User: The target is a DNA-binding NarL/FixJ family response regulator from Dyadobacter.

Target sequence: MYHILIIDDHPMVSVGVQAIIKTVVENSTIAFAYSFQEGLDVLAKTPVDLMVLDLAIPGSRGAEMIGAYREVQPDLKILVFSGRDELTNAPICLHRGANGFLHKNSFDSETAKAIRMILENKKYVSPKLKEAMLSNLMEGKSMQADPTAALTAREREVLGLLLTGKWLKSIADELNVKISTVGTQKNRIFKKMGVDNIVDLAKKFWYLEQSTADHL

Starting minibinder: MEEEREEARQRMRRILREALDKYLEGELSDEELQEYVRELREILERNRDLFSKERFERLKELFDHFSSPEDFFDFLLIFFYLNVYGGRRFRQ

Predicted starting complex, target first:
Amino acid sequence: MYHILIIDDHPMVSVGVQAIIKTVVENSTIAFAYSFQEGLDVLAKTPVDLMVLDLAIPGSRGAEMIGAYREVQPDLKILVFSGRDELTNAPICLHRGANGFLHKNSFDSETAKAIRMILENKKYVSPKLKEAMLSNLMEGKSMQADPTAALTAREREVLGLLLTGKWLKSIADELNVKISTVGTQKNRIFKKMGVDNIVDLAKKFWYLEQSTADHL
Amino acid sequence: MEEEREEARQRMRRILREALDKYLEGELSDEELQEYVRELREILERNRDLFSKERFERLKELFDHFSSPEDFFDFLLIFFYLNVYGGRRFRQ
Repeated sequence: MYHILIIDDHPMVSVGVQAIIKTVVENSTIAFAYSFQEGLDVLAKTPVDLMVLDLAIPGSRGAEMIGAYREVQPDLKILVFSGRDELTNAPICLHRGANGFLHKNSFDSETAKAIRMILENKKYVSPKLKEAMLSNLMEGKSMQADPTAALTAREREVLGLLLTGKWLKSIADELNVKISTVGTQKNRIFKKMGVDNIVDLAKKFWYLEQSTADHL
Repeated sequence: MEEEREEARQRMRRILREALDKYLEGELSDEELQEYVRELREILERNRDLFSKERFERLKELFDHFSSPEDFFDFLLIFFYLNVYGGRRFRQ
């Protein structure tokens, strides 16, 4: 008997995943949650063998949700089921402890395979991601590349000020521009760096800085 | 020469794939991993003349990160994640 929790704020997605689970597992109970907090509430009350987790739910903290859920149930198995780009999102999710990552556009047969593997105490990595990781290992560049090279000179200036914890008004005053201009620059930096908030930006910058110092 | 270099890369790639597949199945032991690493180093050393000095040293250094199955997988993830970040810069 498996206890499975599906966390997605789109009911049709949850119904579809439920249907696939029923083809893989003879005996299961399936619960639903629609937000990050509801997931926590369920885990606090009920042991869960497998969580199918959407990253784009109310209260989402992206890949950070994996650690948060695992703090409540350390043995919880987590399959991330996401519409976000796989090559950019799956590595961090897997590194944070997800047992698999599956894009929502995957065939039902691949979804069933991922669920089966994870319930059998295996990890799921898509063929596309496996190929990409292996190619990168063999052909990847030195980790000495400037991670901020895609930013304009102005964006780098704003990035440096953001990382010191300055408010947008203070940055605008220092650069002698309107607050709205700094806001636009911040949004461009977030997009180019692939983050949604200043905390994730700081973590990503620290991670990149440590990697270059490590000389991988 | 180019075909020989590609053949050596494909052999190393197949070994790495086999190790990764075993890890994902929960079946990669420390001893098996070190056997794969030994094979990888042997292939690299036998084909030293087919790689630039920089490429040879880089690959040699990469294999030093494969101390345990967990280290092997974590390295693959982290190294890929950091390079995907760099790859984004070309999509603007």

Reply: All structures and outcomes here are computed predictions, so real binding may differ.

User: What does Phe90Leu do to the binder in round one?

Reply: Predicted affinity holds about level, and the starting design remains the incumbent. On binder helix 4, Phe90 has no stable target contact, and leucine only grazes target Gly194, which suggests little depends on this side chain.

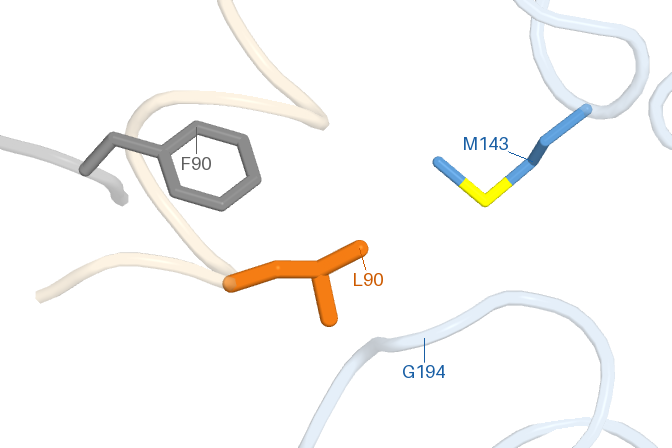
Phe90Leu near target Met143 and Gly194, with the old side chain gray, the new one orange and target residues blue. These views use one predicted model apiece and draw its polar contacts as dashes; the text counts only contacts that most of the models share.

User: What about Arg9Lys on helix 1?

Reply: It scores alongside the incumbent and is not kept. Like arginine, lysine rests against target Met138 and forms a salt bridge with Glu139, so either long, positive side chain seems to serve.

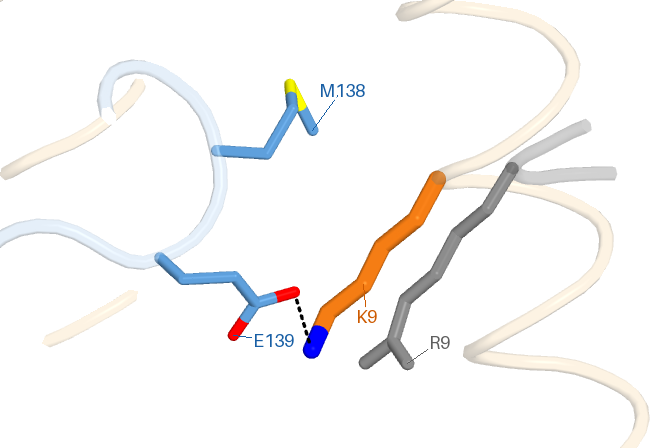
Arg9Lys beside target Met138 and Glu139.

User: And Leu77Met with Phe80Met, both on helix 4?

Reply: Predicted affinity falls sharply. Binder position 77 trades target His95 for Pro91. Binder Phe80 sits in a largely nonpolar target patch including Leu87, Pro91, Ala132 and Met133; methionine keeps most of it but loses Ala132. Flexible chains may fill this surface less snugly, though neither substitution can be blamed individually.

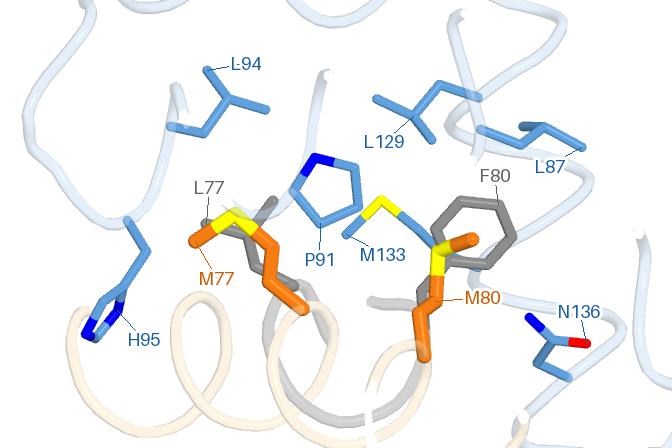
Leu77Met and Phe80Met among target Leu87, Pro91, Leu94, His95 and Met133.

User: How does Phe79Gly fare?

Reply: It scores below the incumbent. The binder's backbone hydrogen bond to target Asn136 survives, but the ring's packing against target Asn136, Leu137 and Met143 disappears. That burial probably matters, and glycine may also loosen helix 4.

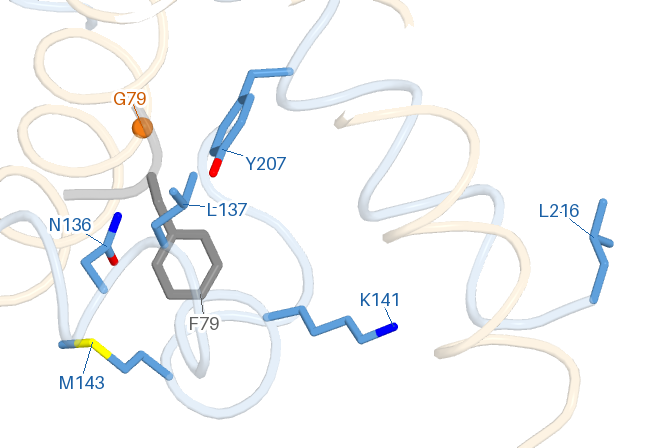
Phe79Gly with target Asn136, Leu137 and Met143.

User: Suppose Leu24Met comes with Phe79Trp?

Reply: Predicted affinity falls. On binder helix 1, Met24 keeps leucine's backbone hydrogen bond to target Lys123 and contact with Val125, but loses Lys130. Binder Trp79 touches the same residues as phenylalanine, yet lacks the backbone bond to target Asn136. Either loss could contribute.

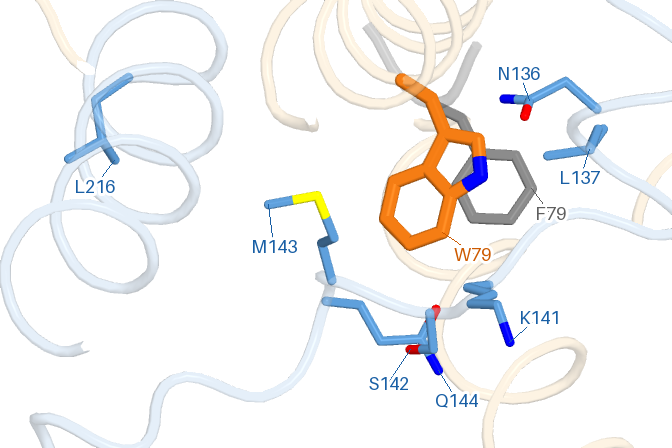
Phe79Trp near target Asn136, Leu137 and Met143.

User: What happens with Tyr85Leu?

Reply: Predicted affinity is essentially unchanged, so the incumbent stays. Both side chains lie against target Lys204 from helix 4, suggesting that tyrosine's ring and hydroxyl are dispensable.

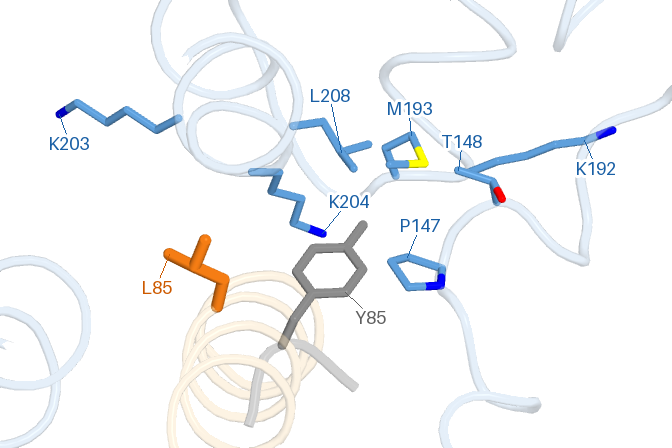
Tyr85Leu with target Lys203, Lys204 and Leu208.

User: And Arg13Pro plus Tyr85Asn?

Reply: The pair scores below the incumbent. Binder Arg13 makes a salt bridge with target Glu131, hydrogen bonds to Ser135 and leans on Leu134. Proline exchanges all this for contact with target Met138 and may distort helix 1. Binder position 85 moves from target Lys204 to Leu208. Losing the polar network is a plausible cost, but the two effects are not separated.

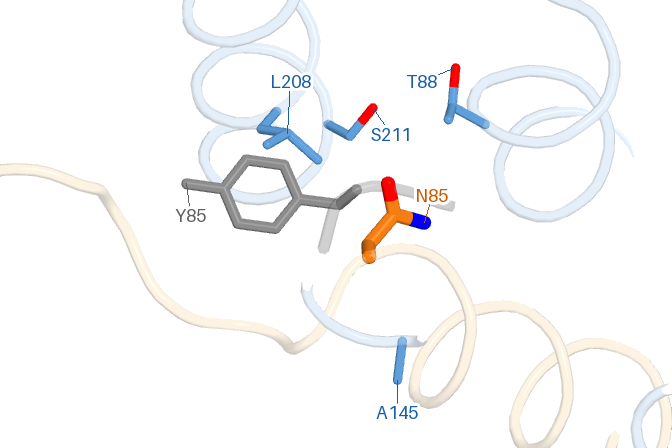
Tyr85Asn near target Thr88, Ala145, Leu208 and Ser211.

User: What comes of Leu20Gln with Phe79Arg?

Reply: Predicted affinity falls. On binder helix 1, Gln20 still meets target Lys130 and Leu134, but is more polar than leucine. Binder Arg79 retains only the backbone bond to target Asn136, as glycine does. Both substitutions may deprive the target of nonpolar cover.

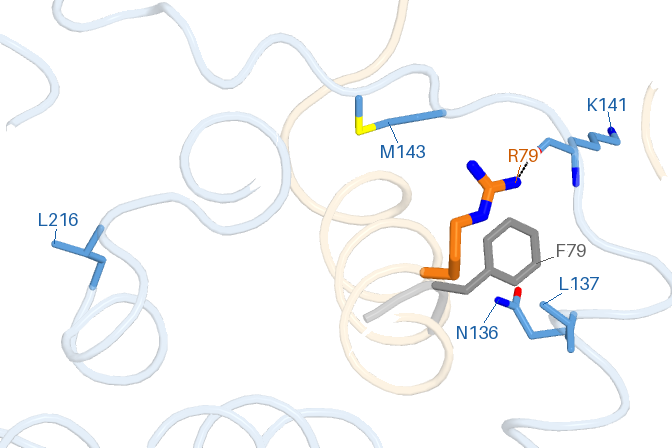
Phe79Arg with target Asn136, Leu137 and Met143.

User: How about Arg13His and Leu24Gln?

Reply: Together they score below the incumbent. Binder His13 hydrogen bonds to target Glu131 but loses the salt bridge and the bond to Ser135. Binder Gln24 adds hydrogen bonds to target Lys130 and the backbone of Lys123 and Val125. Extra bonds need not bring a net gain, perhaps because polar groups must shed water to form them.

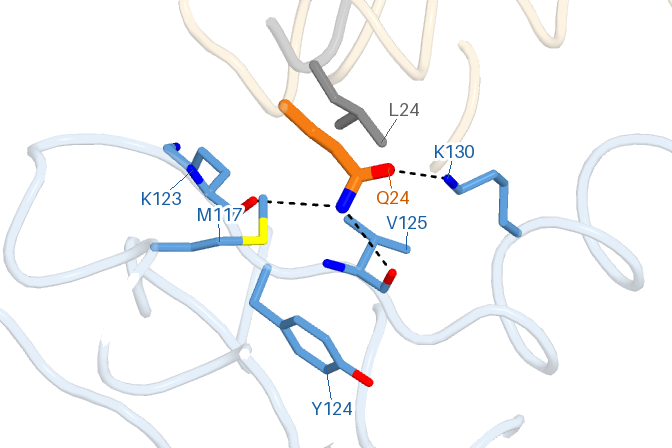
Leu24Gln among target Met117, Lys123, Val125 and Lys130.

User: What does Leu24Gly do alone?

Reply: Predicted affinity falls steeply. Glycine preserves the backbone bond to target Lys123 but gives up packing against Val125 and Lys130. The binder also shifts, and its Phe79 loses hold of target Asn136. The leucine side chain therefore appears to anchor the wider interface.

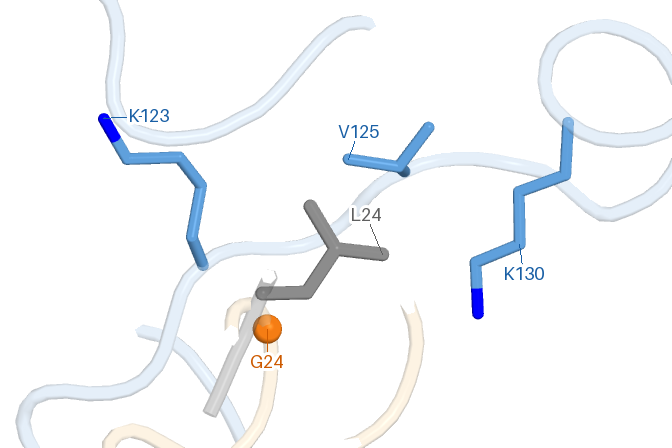
Leu24Gly beside target Lys123, Val125 and Lys130.

User: And a round combining Arg58Trp with Phe80Arg?

Reply: It scores far below the incumbent. On binder helix 3, Trp58 lies against target Leu137, replacing arginine's hydrogen bonds to the backbone of Leu137 and Gly140. Binder Arg80 reaches only target Leu87, leaving the rest of phenylalanine's patch. A charge probably suits that greasy surface poorly, although tryptophan may share the blame.

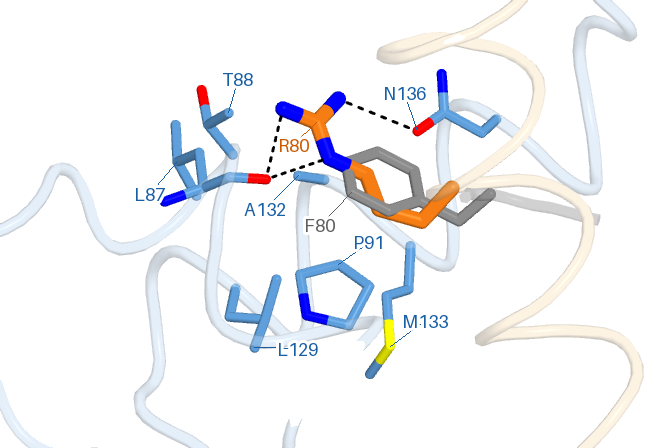
Phe80Arg with target Leu87, Pro91, Leu129, Ala132 and Met133.

User: What about Phe66Ile, in a binder loop?

Reply: Predicted affinity falls. Phenylalanine reaches target Leu137, whereas the shorter isoleucine makes no lasting contact. The binder repositions, and its Arg55 loses a salt bridge to target Glu139, so the cost may be partly indirect.

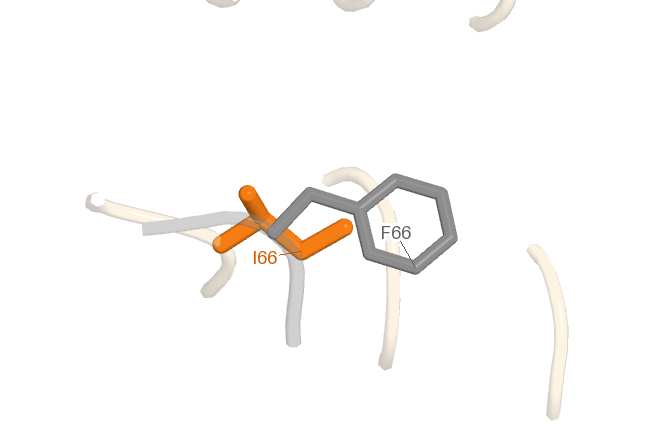
Phe66Ile, with no target residue close enough to draw.

User: How does Leu59Phe on helix 3 do?

Reply: Predicted affinity rises, making this the new incumbent. Leucine merely brushes target Leu137, while phenylalanine settles against Met138, which binder Arg13 now touches too. Aromatic rings pair well with methionine, and this may outweigh losses elsewhere, including the salt bridge from binder Arg55 to target Glu139.

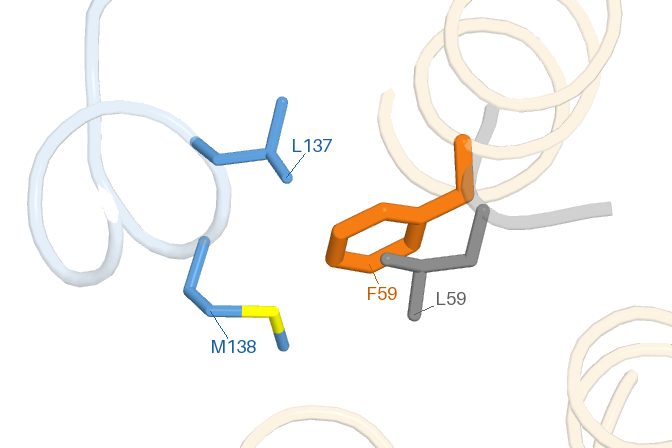
Leu59Phe beside target Leu137 and Met138.

User: On that design, what do Arg9Lys and Glu25Ala do?

Reply: They score about even with the incumbent and are not carried forward. Binder Lys9 again preserves arginine's contacts. Binder Ala25 loses glutamate's salt bridge to target Lys122 and scarcely reaches it, suggesting that this charge pair adds little.

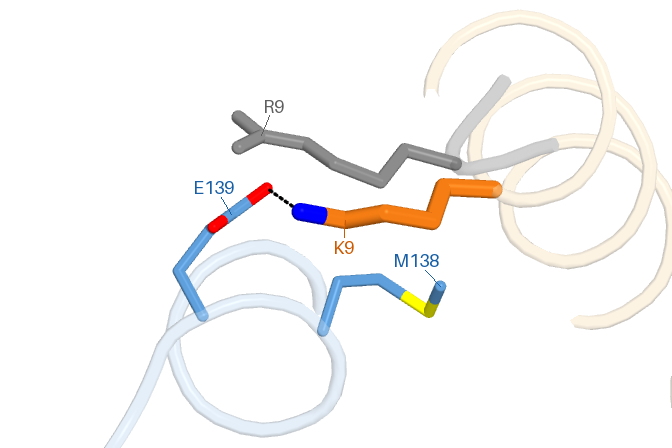
Arg9Lys with target Met138 and Glu139.

User: And Arg58Tyr together with Phe90Leu?

Reply: This pair scores above the incumbent and replaces it. Binder Arg58, by now hydrogen bonded to the backbone of target Met138, gives way to a tyrosine that bonds to the backbone of target Leu137 and lies across Leu137, Gly140, Lys141 and Met143. Binder Leu90 has no stable contact and is neutral alone in round one, so the gain probably comes from tyrosine covering this helix end and loop.

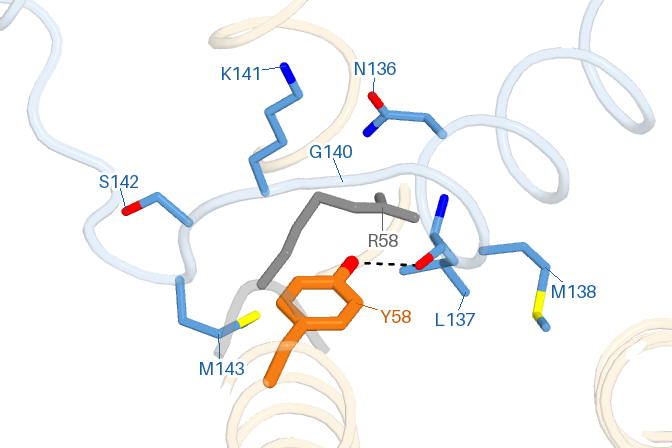
Arg58Tyr among target Leu137, Met138, Gly140, Lys141 and Met143.

User: What does Phe80Tyr change?

Reply: Predicted affinity barely moves, and the incumbent keeps phenylalanine. Tyrosine holds the same target patch except for Leu129, and its hydroxyl gains no hydrogen bond to the target. The shared aromatic ring seems to be what counts.

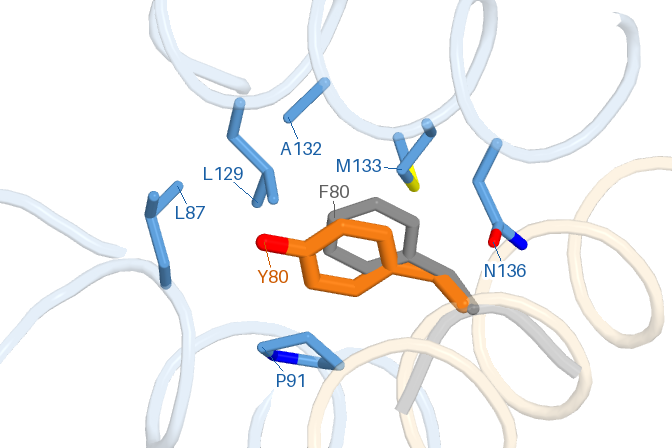
Phe80Tyr with target Leu87, Pro91, Leu129, Met133 and Asn136.

User: Which design comes out best overall?

Reply: The one carrying Arg58Tyr, Leu59Phe and Phe90Leu. It scores above the start, and its interface is predicted with confidence.

Final sequence: MEEEREEARQRMRRILREALDKYLEGELSDEELQEYVRELREILERNRDLFSKERFEYFKELFDHFSSPEDFFDFLLIFFYLNVYGGRRLRQ

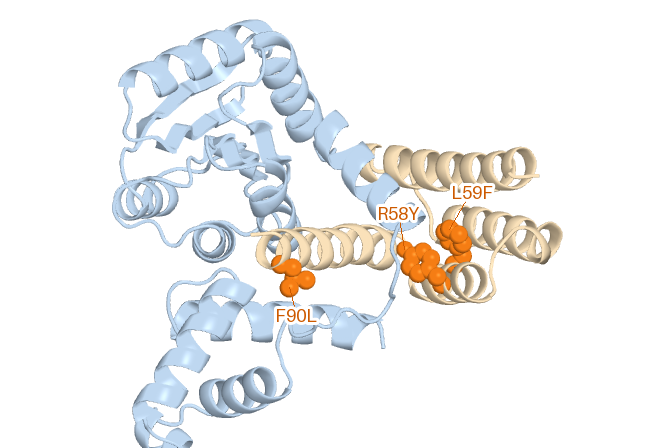
The final complex, with the target pale blue, the binder pale orange and side chains that differ from the start as orange spheres.

User: So what does this target want from a binder?

Reply: The predictions favor nonpolar and aromatic cover around target Leu137, Met138 and Met143, supplied by binder Tyr58, Phe59 and Phe79. They also favor phenylalanine or tyrosine at binder position 80, against the patch around target Pro91 and Met133, and leucine at 24, against target Val125 and Lys130. Binder Phe66 is worth retaining, though it has no steady contact in the final complex. So is Arg13, opposite target Glu131, although that evidence comes only from paired substitutions.

Binder positions 9, 25, 85 and 90 tolerate lysine, alanine, leucine and leucine, respectively. The predictions argue against glycine at 24 or 79 and, less certainly, against proline in helix 1 or charged and polar replacements for the nonpolar anchors.